Student: A phenylalanine stands out at this site, on a helix among leucines and isoleucines. It belongs to our target, a Bacillus WXG100 family type VII secretion protein, and the binder is a 93-residue minibinder.

Target: MVKIIFHTRRLTILNIIVTPELLEASANKFKSAQEQAQVQFTNLRQDISYLESIWYGSTKEKFYYDFQQSSQVMNKYIHCLQQIEIQLKRAAEKFRKVDSETGAELSTNEVINLSKRD

Starting binder: NKKEEESELTFVPFYALLALLEELAKEAKNSPSEFSKYMKTDDGKEFKKMFKKTLKLFLKFNGDDDFDDDDDDDDDDDIYDLMFDQFLKILLQ

Folding the sequences together gives this model.
């Protein structure tokens, strides 16, 4: 699969131009999101630990069970963001090497083909 | 070098999906009513389904065994719906 199209009903192929700078900008957005999520999760866990020390009531057990499940989802989300950042930066490095050799900006179609060359 | 080749094969479709998602995020910001209309069409629903499938495959091939959930409940994958919405927000920043 070489090109991605927004719509198939129009039978038009949209060319998306991908540059190393675009890949790095996207990677930095995922890095920032991962750092923010990590801080928010840490703060939330600290708040939950405090609530465990002062909370009374019959709903406490369900709340902490649900929080344990949410923690697993949060960890998976954070890990996903990290992997996306890493892989986008790897792709940017590969495309920069090819771009410096050719001296030309690459289309999305050429980007996909170049990732297969290595 | 098999592991690097498998990662690149998984990455190529996922990167293309992210590029399309970024364009969709721009549409959601600039034309919210057109975005909402698109997401209700069969094409929009198929795009979201393709996003979920591609993300699952990407995480599997990059060695994330914790994401390899064998639960076959495909009615609503809540975490992947969350990720779709979160990725739109991330790409708008």
């Amino acid at each position: 699969m070489v090109k991605i199209i927004f719509h198939t009903r129009r039978l038009t192929i949209l060319n998306i131009i991908v540059t190393p700078e675009l890949l790095e900008a996207s990677a930095n957005k995922f890095k920032s999101a991962q750092e923010q999520a990590q801080v928010q999760f840490t703060n939330l866990r600290q708040d939950i630990s405090y609530l465990e020390s002062i909370w009374y009531g019959s709903t406490k057990e369900k709340f902490y069970y649900d929080f344990q499940q949410s923690s697993q989802v949060m960890n998976k989300y954070i890990h996903c963001l990290q992997q996306i950042e890493i892989q986008l930066k790897r792709a940017a490095e590969k495309f920069r090497k090819v771009d410096s050799e050719t001296g030309a900006e690459l289309s999305t179609n050429e980007v996909i083909n170049l990732s297969k060359r290595d | 070098n098999k592991k690097e080749e498998e990662s690149e094969l998984t990455f190529v479709p996922f990167y293309a999906l992210l590029a399309l998602l970024e364009e969709l995020a721009k549409e959601a910001k600039n034309s919210p009513s057109e975005f909402s209309k698109y997401m209700k069409t069969d094409d929009g629903k198929e795009f979201k389904k393709m996003f979920k499938k591609t993300l699952k495959l990407f995480l599997k091939f990059n060695g994330d065994d914790d994401f390899d959930d064998d639960d076959d409940d495909d009615d609503d994958d809540d975490i992947y719906d969350l990720m779709f919405d979160q990725f739109l927000k991330i790409l708008l920043q």

Tutor: That is target Phe30, contacted by binder Phe87, Ile90 and Leu91. All structures here are computed, and every binding outcome is judged from those models, not measured. Each candidate mutates the incumbent, the best binder so far.

Student: What does L20I/I90M do?

Tutor: Predicted binding is much weaker. Leu20, in the binder's first helix, lies against target Ile4, Phe6 and Ile16; Ile90, in the fourth, meets target Lys29, Phe30 and Ala33. Both stay hydrophobic but change shape, and no reliable complex emerges to show which matters.

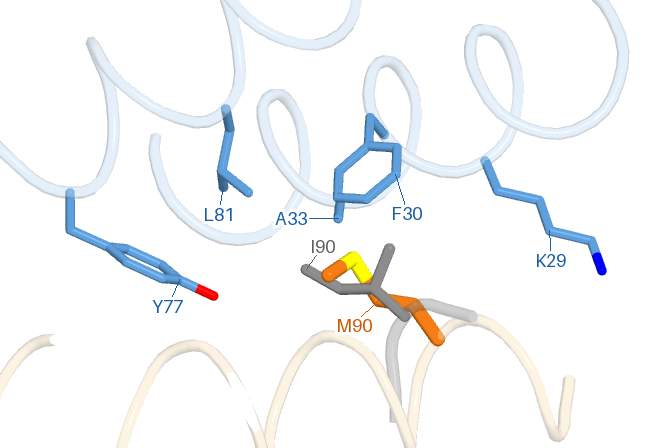
I90M near target Lys29, Phe30 and Ala33, with the old side chain gray, the new orange and target residues blue. Here and below, any dashes link polar atoms that lie close in one sampled model; the text follows the consensus of the predictions, so the two can differ.

Student: And A16I/L20M/N62Y/F87W?

Tutor: A large predicted loss, with the binder's placement uncertain. Phe87 fits among target Phe30, Leu81 and Ile84, where tryptophan may be too bulky, though the other mutations could also contribute.

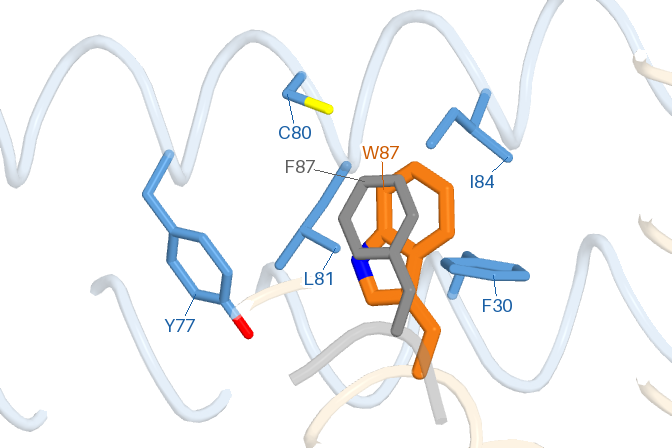
F87W among target Phe30, Leu81 and Ile84.

Student: How about F11N/D43E?

Tutor: Predicted binding is much stronger, making this the incumbent. Phe11 rested on target Gln87 and Ala91; the smaller, polar Asn11 only grazes that glutamine. In the third helix, Asp43's salt bridge to target Arg9 gives way to a hydrogen bond from the longer Glu43 to target His7. The binder shifts, bringing its Leu18 onto target Phe30, so the benefit may lie in the overall seating.

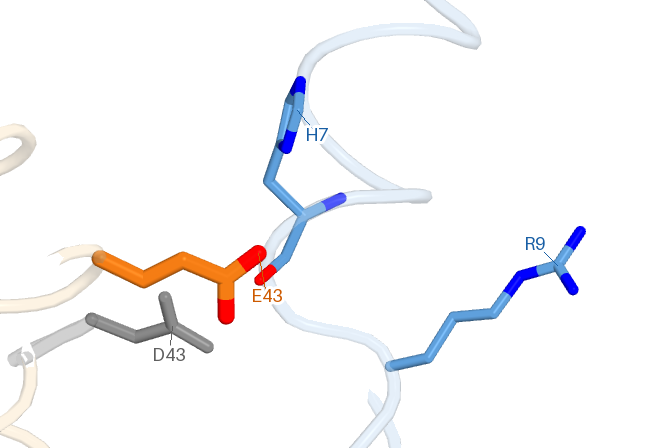
D43E beside target His7 and Arg9.

Student: What follows from E8L/L18K?

Tutor: It is predicted to weaken binding greatly. Glu8 lies against target Ala91 and Lys94, and Leu18 against target Phe30 and Leu88. The new arrangement is unresolved, but lysine would put a charge into an oily patch.

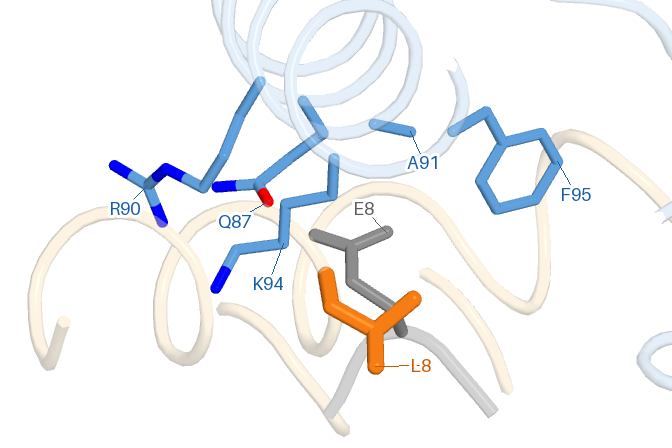
E8L, overlaid on the incumbent's pose, near target Ala91 and Lys94.

Student: Consider E23I/E27T/F67L.

Tutor: Predicted binding is weaker. Ile23 loses the glutamate's contact with target Ile13, while position 27 has no lasting partner either way. In the binder's loop, Leu67 meets target Lys76 and His79 instead of Cys80. Binder Leu18 also leaves target Phe30, which may outweigh small gains elsewhere.

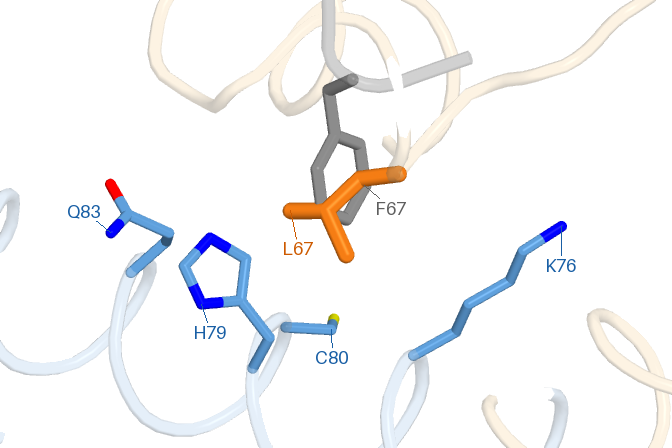
F67L near target Lys76, His79 and Cys80.

Student: What about N11F/L82F/M83A?

Tutor: That brings a large predicted loss. The restored Phe11 touches target Leu23, Leu88 and Ala91, but the binder shifts and its Tyr15 loses the latter two, so the rings may compete for space. Phe82 adds target Met74 to its Tyr77 contact, while the short Ala83 keeps target Tyr77 and gives up Cys80.

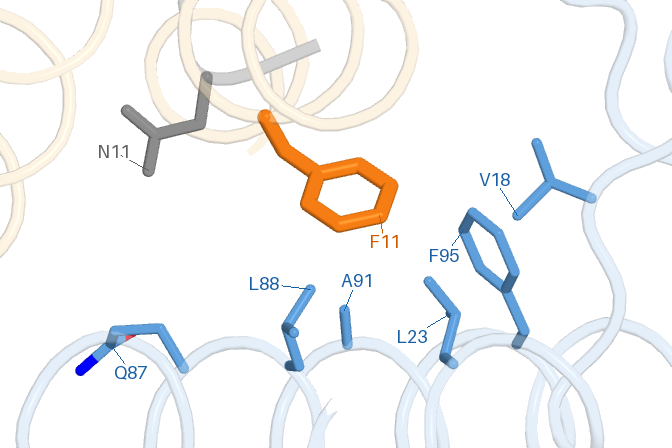
N11F near target Leu23, Leu88 and Ala91.

Student: And E8P/L9M/E43K/I79V?

Tutor: The set is predicted to be very damaging. Pro8 lets go of target Ala91 and Lys94, Met9 finds no stable partner, and Lys43 loses the hydrogen bond to target His7. Val79 moves from target Lys76 to Val73. Proline may disturb the first helix, and lysine may be repelled by target Arg9 and Arg10.

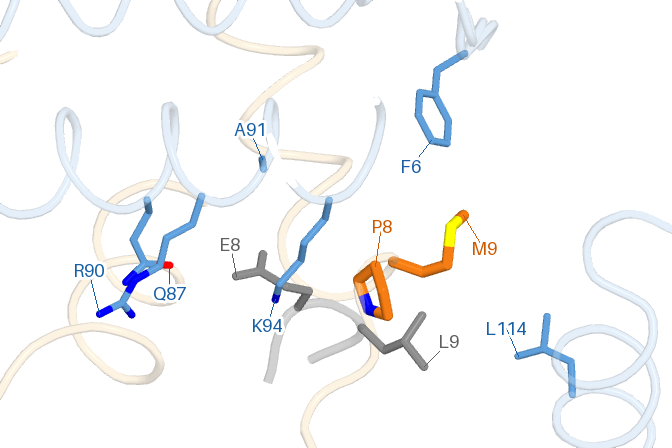
E8P and L9M near target Ala91, Lys94 and Leu114.

Student: How does E8L/E23G/L55K/L82A fare?

Tutor: Predicted binding is far weaker, and the model cannot place the binder confidently. Leucine removes an acid beside target Lys94, glycine can destabilize a helix, lysine adds charge near target Cys80 and Ile84, and alanine shortens the side chain on target Tyr77. Any could matter.

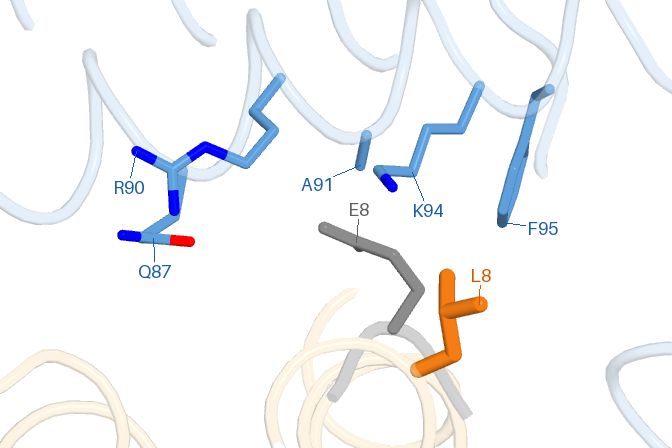
E8L, superimposed on the incumbent's pose, beside target Ala91 and Lys94.

Student: Take E8R/E27N/D64N/Q86Y.

Tutor: Another large predicted loss, without a trustworthy complex. Arg8 would face target Lys94 with a like charge, and Tyr86 puts a ring where glutamine rests on target Tyr77. Glu27 and Asp64 have little contact to lose.

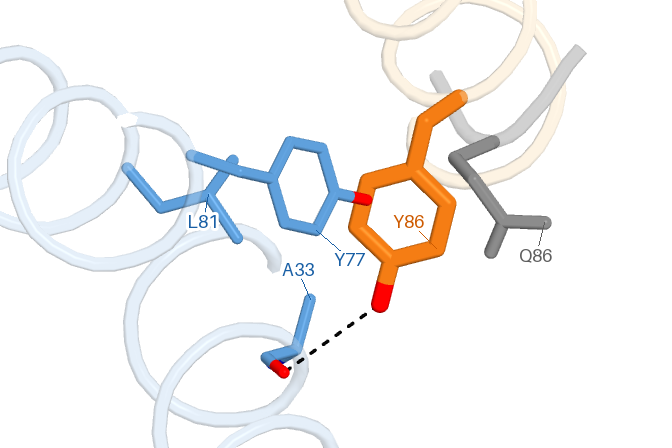
Q86Y near target Ala33, Tyr77 and Leu81.

Student: What happens with Y15I/L20Q/Y38F/M83L?

Tutor: This is predicted to strengthen binding and becomes the incumbent. Leu20 lay on target Ile13 and Ile16; Gln20 instead hydrogen-bonds to target Thr108, Asn109 and the backbone of Leu14, its amide able both to donate and to accept. The smaller Ile15 keeps target Leu88 but drops Leu23 and Ala91. Phe38, in the second helix, picks up target Phe6, and Leu83 retains target Tyr77. As the binder shifts, its Asn11 and Glu22 gain hydrogen bonds to target Gln87 and Ser26, respectively. The polar network is a plausible explanation, but no mutation is tested alone.

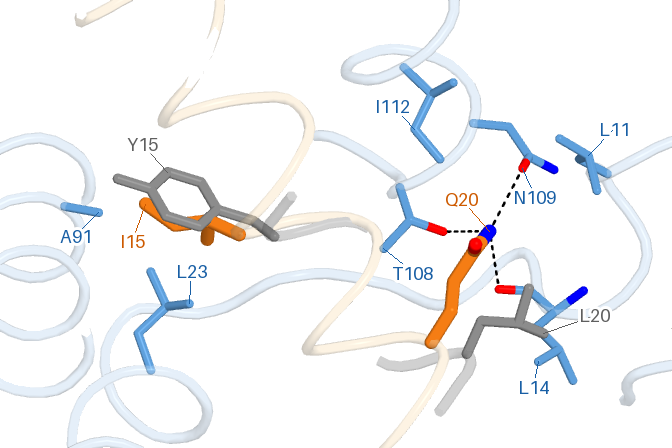
L20Q and Y15I near target Leu14, Leu23, Thr108 and Asn109.

Student: And V12Y/F47V/L91Y?

Tutor: Predicted binding is much weaker, with no dependable pose. Val12 touches target Val111, and Leu91 touches target Phe30 while its backbone bonds to target Lys29. Tyrosines may crowd both places. Phe47 only brushes target Leu11, though shrinking it could affect the binder's own fold.

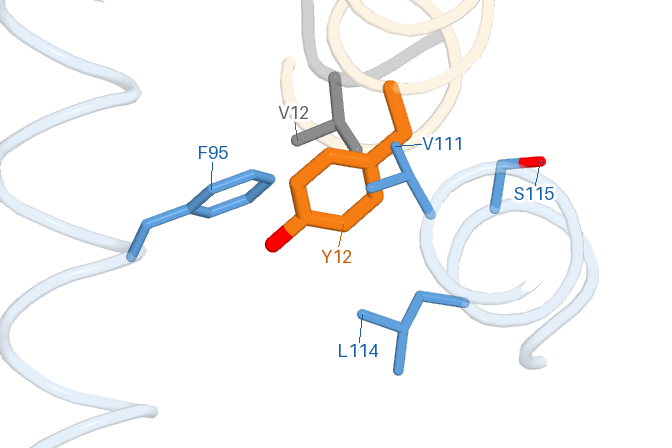
V12Y near target Val111, Leu114 and Ser115.

Student: What of A19M/F38M/L91R?

Tutor: The predicted loss is large. Met19 reaches target Leu22 and Leu23, which alanine scarcely touches if at all, but Met38 loses target Phe6. Arg91 stays on target Phe30 and trades the backbone bond to target Lys29 for a hydrogen bond to Ser26. Binder Glu22 loses its own bond to that serine, so the new contacts may come at the expense of established ones.

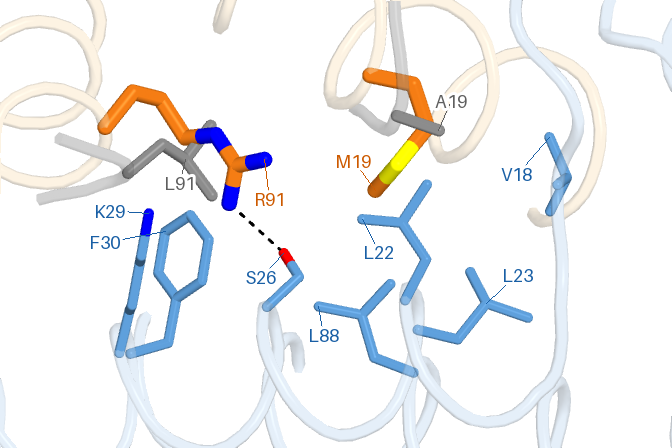
A19M and L91R near target Leu22, Leu23, Ser26 and Phe30.

Student: How about L18R/E46D?

Tutor: It is predicted to weaken binding sharply, leaving the docking uncertain. Asp46 shortens a side chain that rests on target Leu11. Arg18, like the earlier lysine, brings charge to target Phe30 and Leu88, which suggests that this position needs to stay nonpolar.

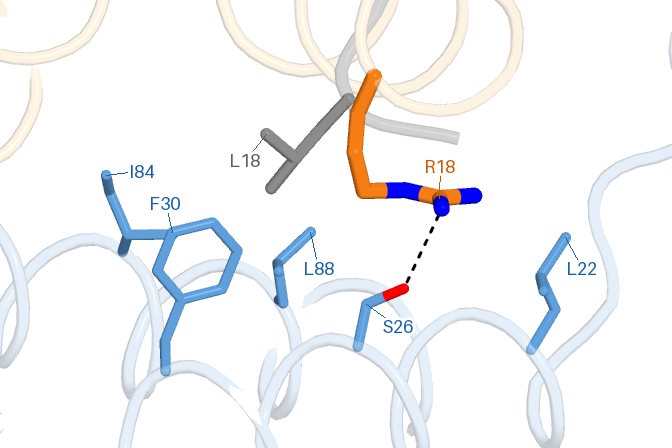
L18R beside target Phe30 and Leu88.

Student: And V12F/E22L/F67E/I90D?

Tutor: Predicted binding is far weaker, and no clear complex forms. Leu22 cannot make the glutamate's hydrogen bond to target Ser26 or its salt bridge to Lys29. Acids replace hydrophobic residues facing target Val73 and Tyr77 at position 67, and target Phe30 at position 90. Phe12 also adds bulk by target Val111.

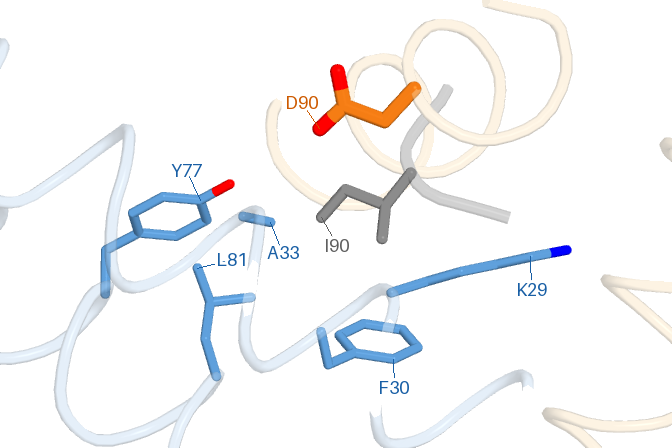
I90D, overlaid on the incumbent's pose, near target Lys29, Phe30 and Ala33.

Student: What does F38M/E46F/D65E/I90L give?

Tutor: A large predicted loss, again with uncertain placement. Met38 removes the ring on target Phe6, Phe46 adds one by target Leu11, and Glu65 lengthens a peripheral acid. Leu90 changes the branching against target Phe30. The available contacts cannot single out a cause.

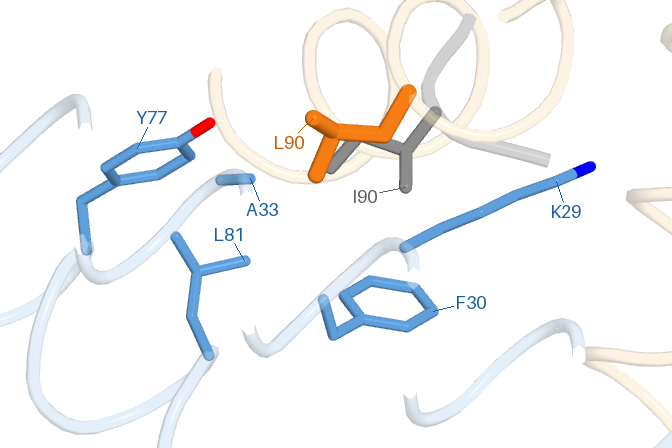
I90L beside target Lys29, Phe30 and Ala33.

Student: Consider A16Q/E43L.

Tutor: This pair is predicted to be damaging. Ala16 nestles against target Thr108, Val111 and Ile112, whereas Gln16 holds none of them, perhaps for lack of room. Leu43 moves from target His7 and Thr8 to Ile5. The binder shifts, and its Gln20 loses the hydrogen bond to target Thr108.

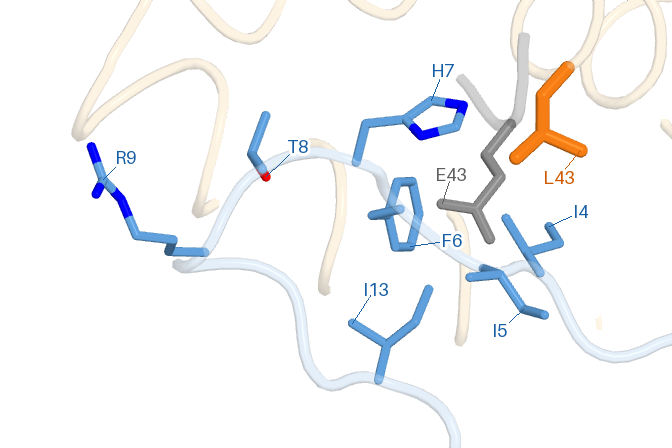
E43L near target Ile5, His7 and Thr8.

Student: And P13A/F58Y/Q93M?

Tutor: Predicted binding is much weaker. Ala13 loses proline's contact with target Ser115, Tyr58 keeps target Ile84 and Gln87 but loses Gln83, and Met93 merely skims the surface. Binder Asn11, Ile15 and Ala16 all lose contacts, so the first helix may be unseated.

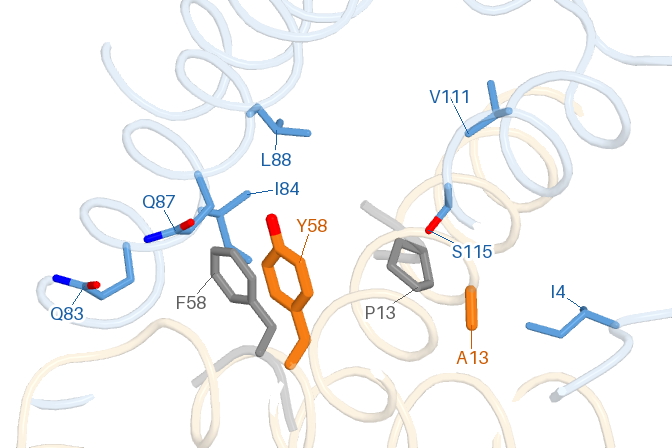
F58Y and P13A near target Ile84, Gln87 and Ser115.

Student: What about L9K/L18I/A19L?

Tutor: A predicted gain, and the new incumbent. Lys9 hardly touches the target, and Ile18 preserves leucine's contacts with target Phe30 and Leu88. Where Ala19 made only glancing contact, Leu19 sits against target Val18, Leu22, Leu23 and Thr108. Filling that largely hydrophobic space probably helps, although methionine reached part of it in a losing combination. Binder Ile15 also gains target Ala91, while binder Val12 loses target Val111.

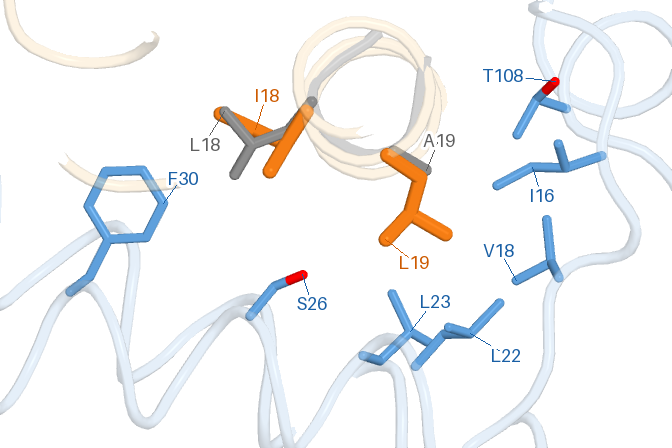
A19L and L18I among target Val18, Leu22, Leu23 and Phe30.

Student: Which design is best overall?

Tutor: That one, which carries L9K/F11N/Y15I/L18I/A19L/L20Q/Y38F/D43E/M83L relative to the start. Its predicted binding is much stronger than the starting binder's, and its interface is modelled with confidence.

Final binder: NKKEEESEKTNVPFIALILQLEELAKEAKNSPSEFSKFMKTDEGKEFKKMFKKTLKLFLKFNGDDDFDDDDDDDDDDDIYDLLFDQFLKILLQ

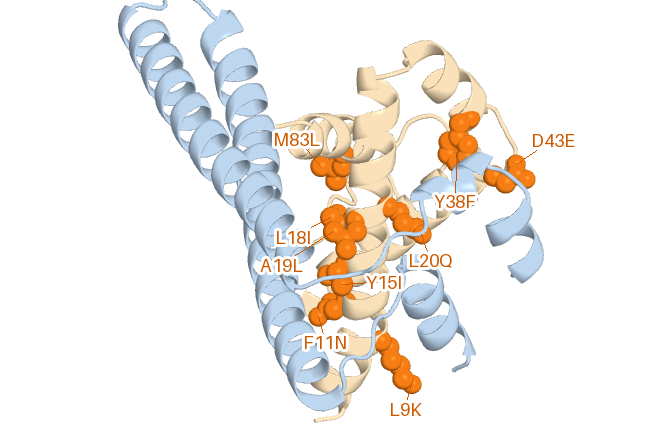
The final complex, with the target pale blue, the binder pale orange and side chains that differ from the start as orange spheres.

Student: So what does this target want from a binder?

Tutor: The predictions favor a hydrophobic center supplied by the first and fourth helices. Binder Ile18, Phe87, Ile90 and Leu91 surround target Phe30, while binder Ile15 and Leu19 cover target Leu88, Leu22 and Leu23. Binder Phe14 and Phe58 lay aromatic rings on target Ile84, and binder Phe67 does so on target Tyr77. Position 16 appears to suit a small side chain.

Around that center they favor matched polar groups: binder Asn11 with target Gln87, binder Gln20 with target Thr108 and Asn109, binder Glu22 with target Ser26 and Lys29, and binder Glu8 with target Lys94. They disfavor charges at binder positions 18 and 90, larger rings at 12, 87 and 91, and removing the acids at 8 and 22. Because every candidate combines mutations, these single-position preferences remain inferences.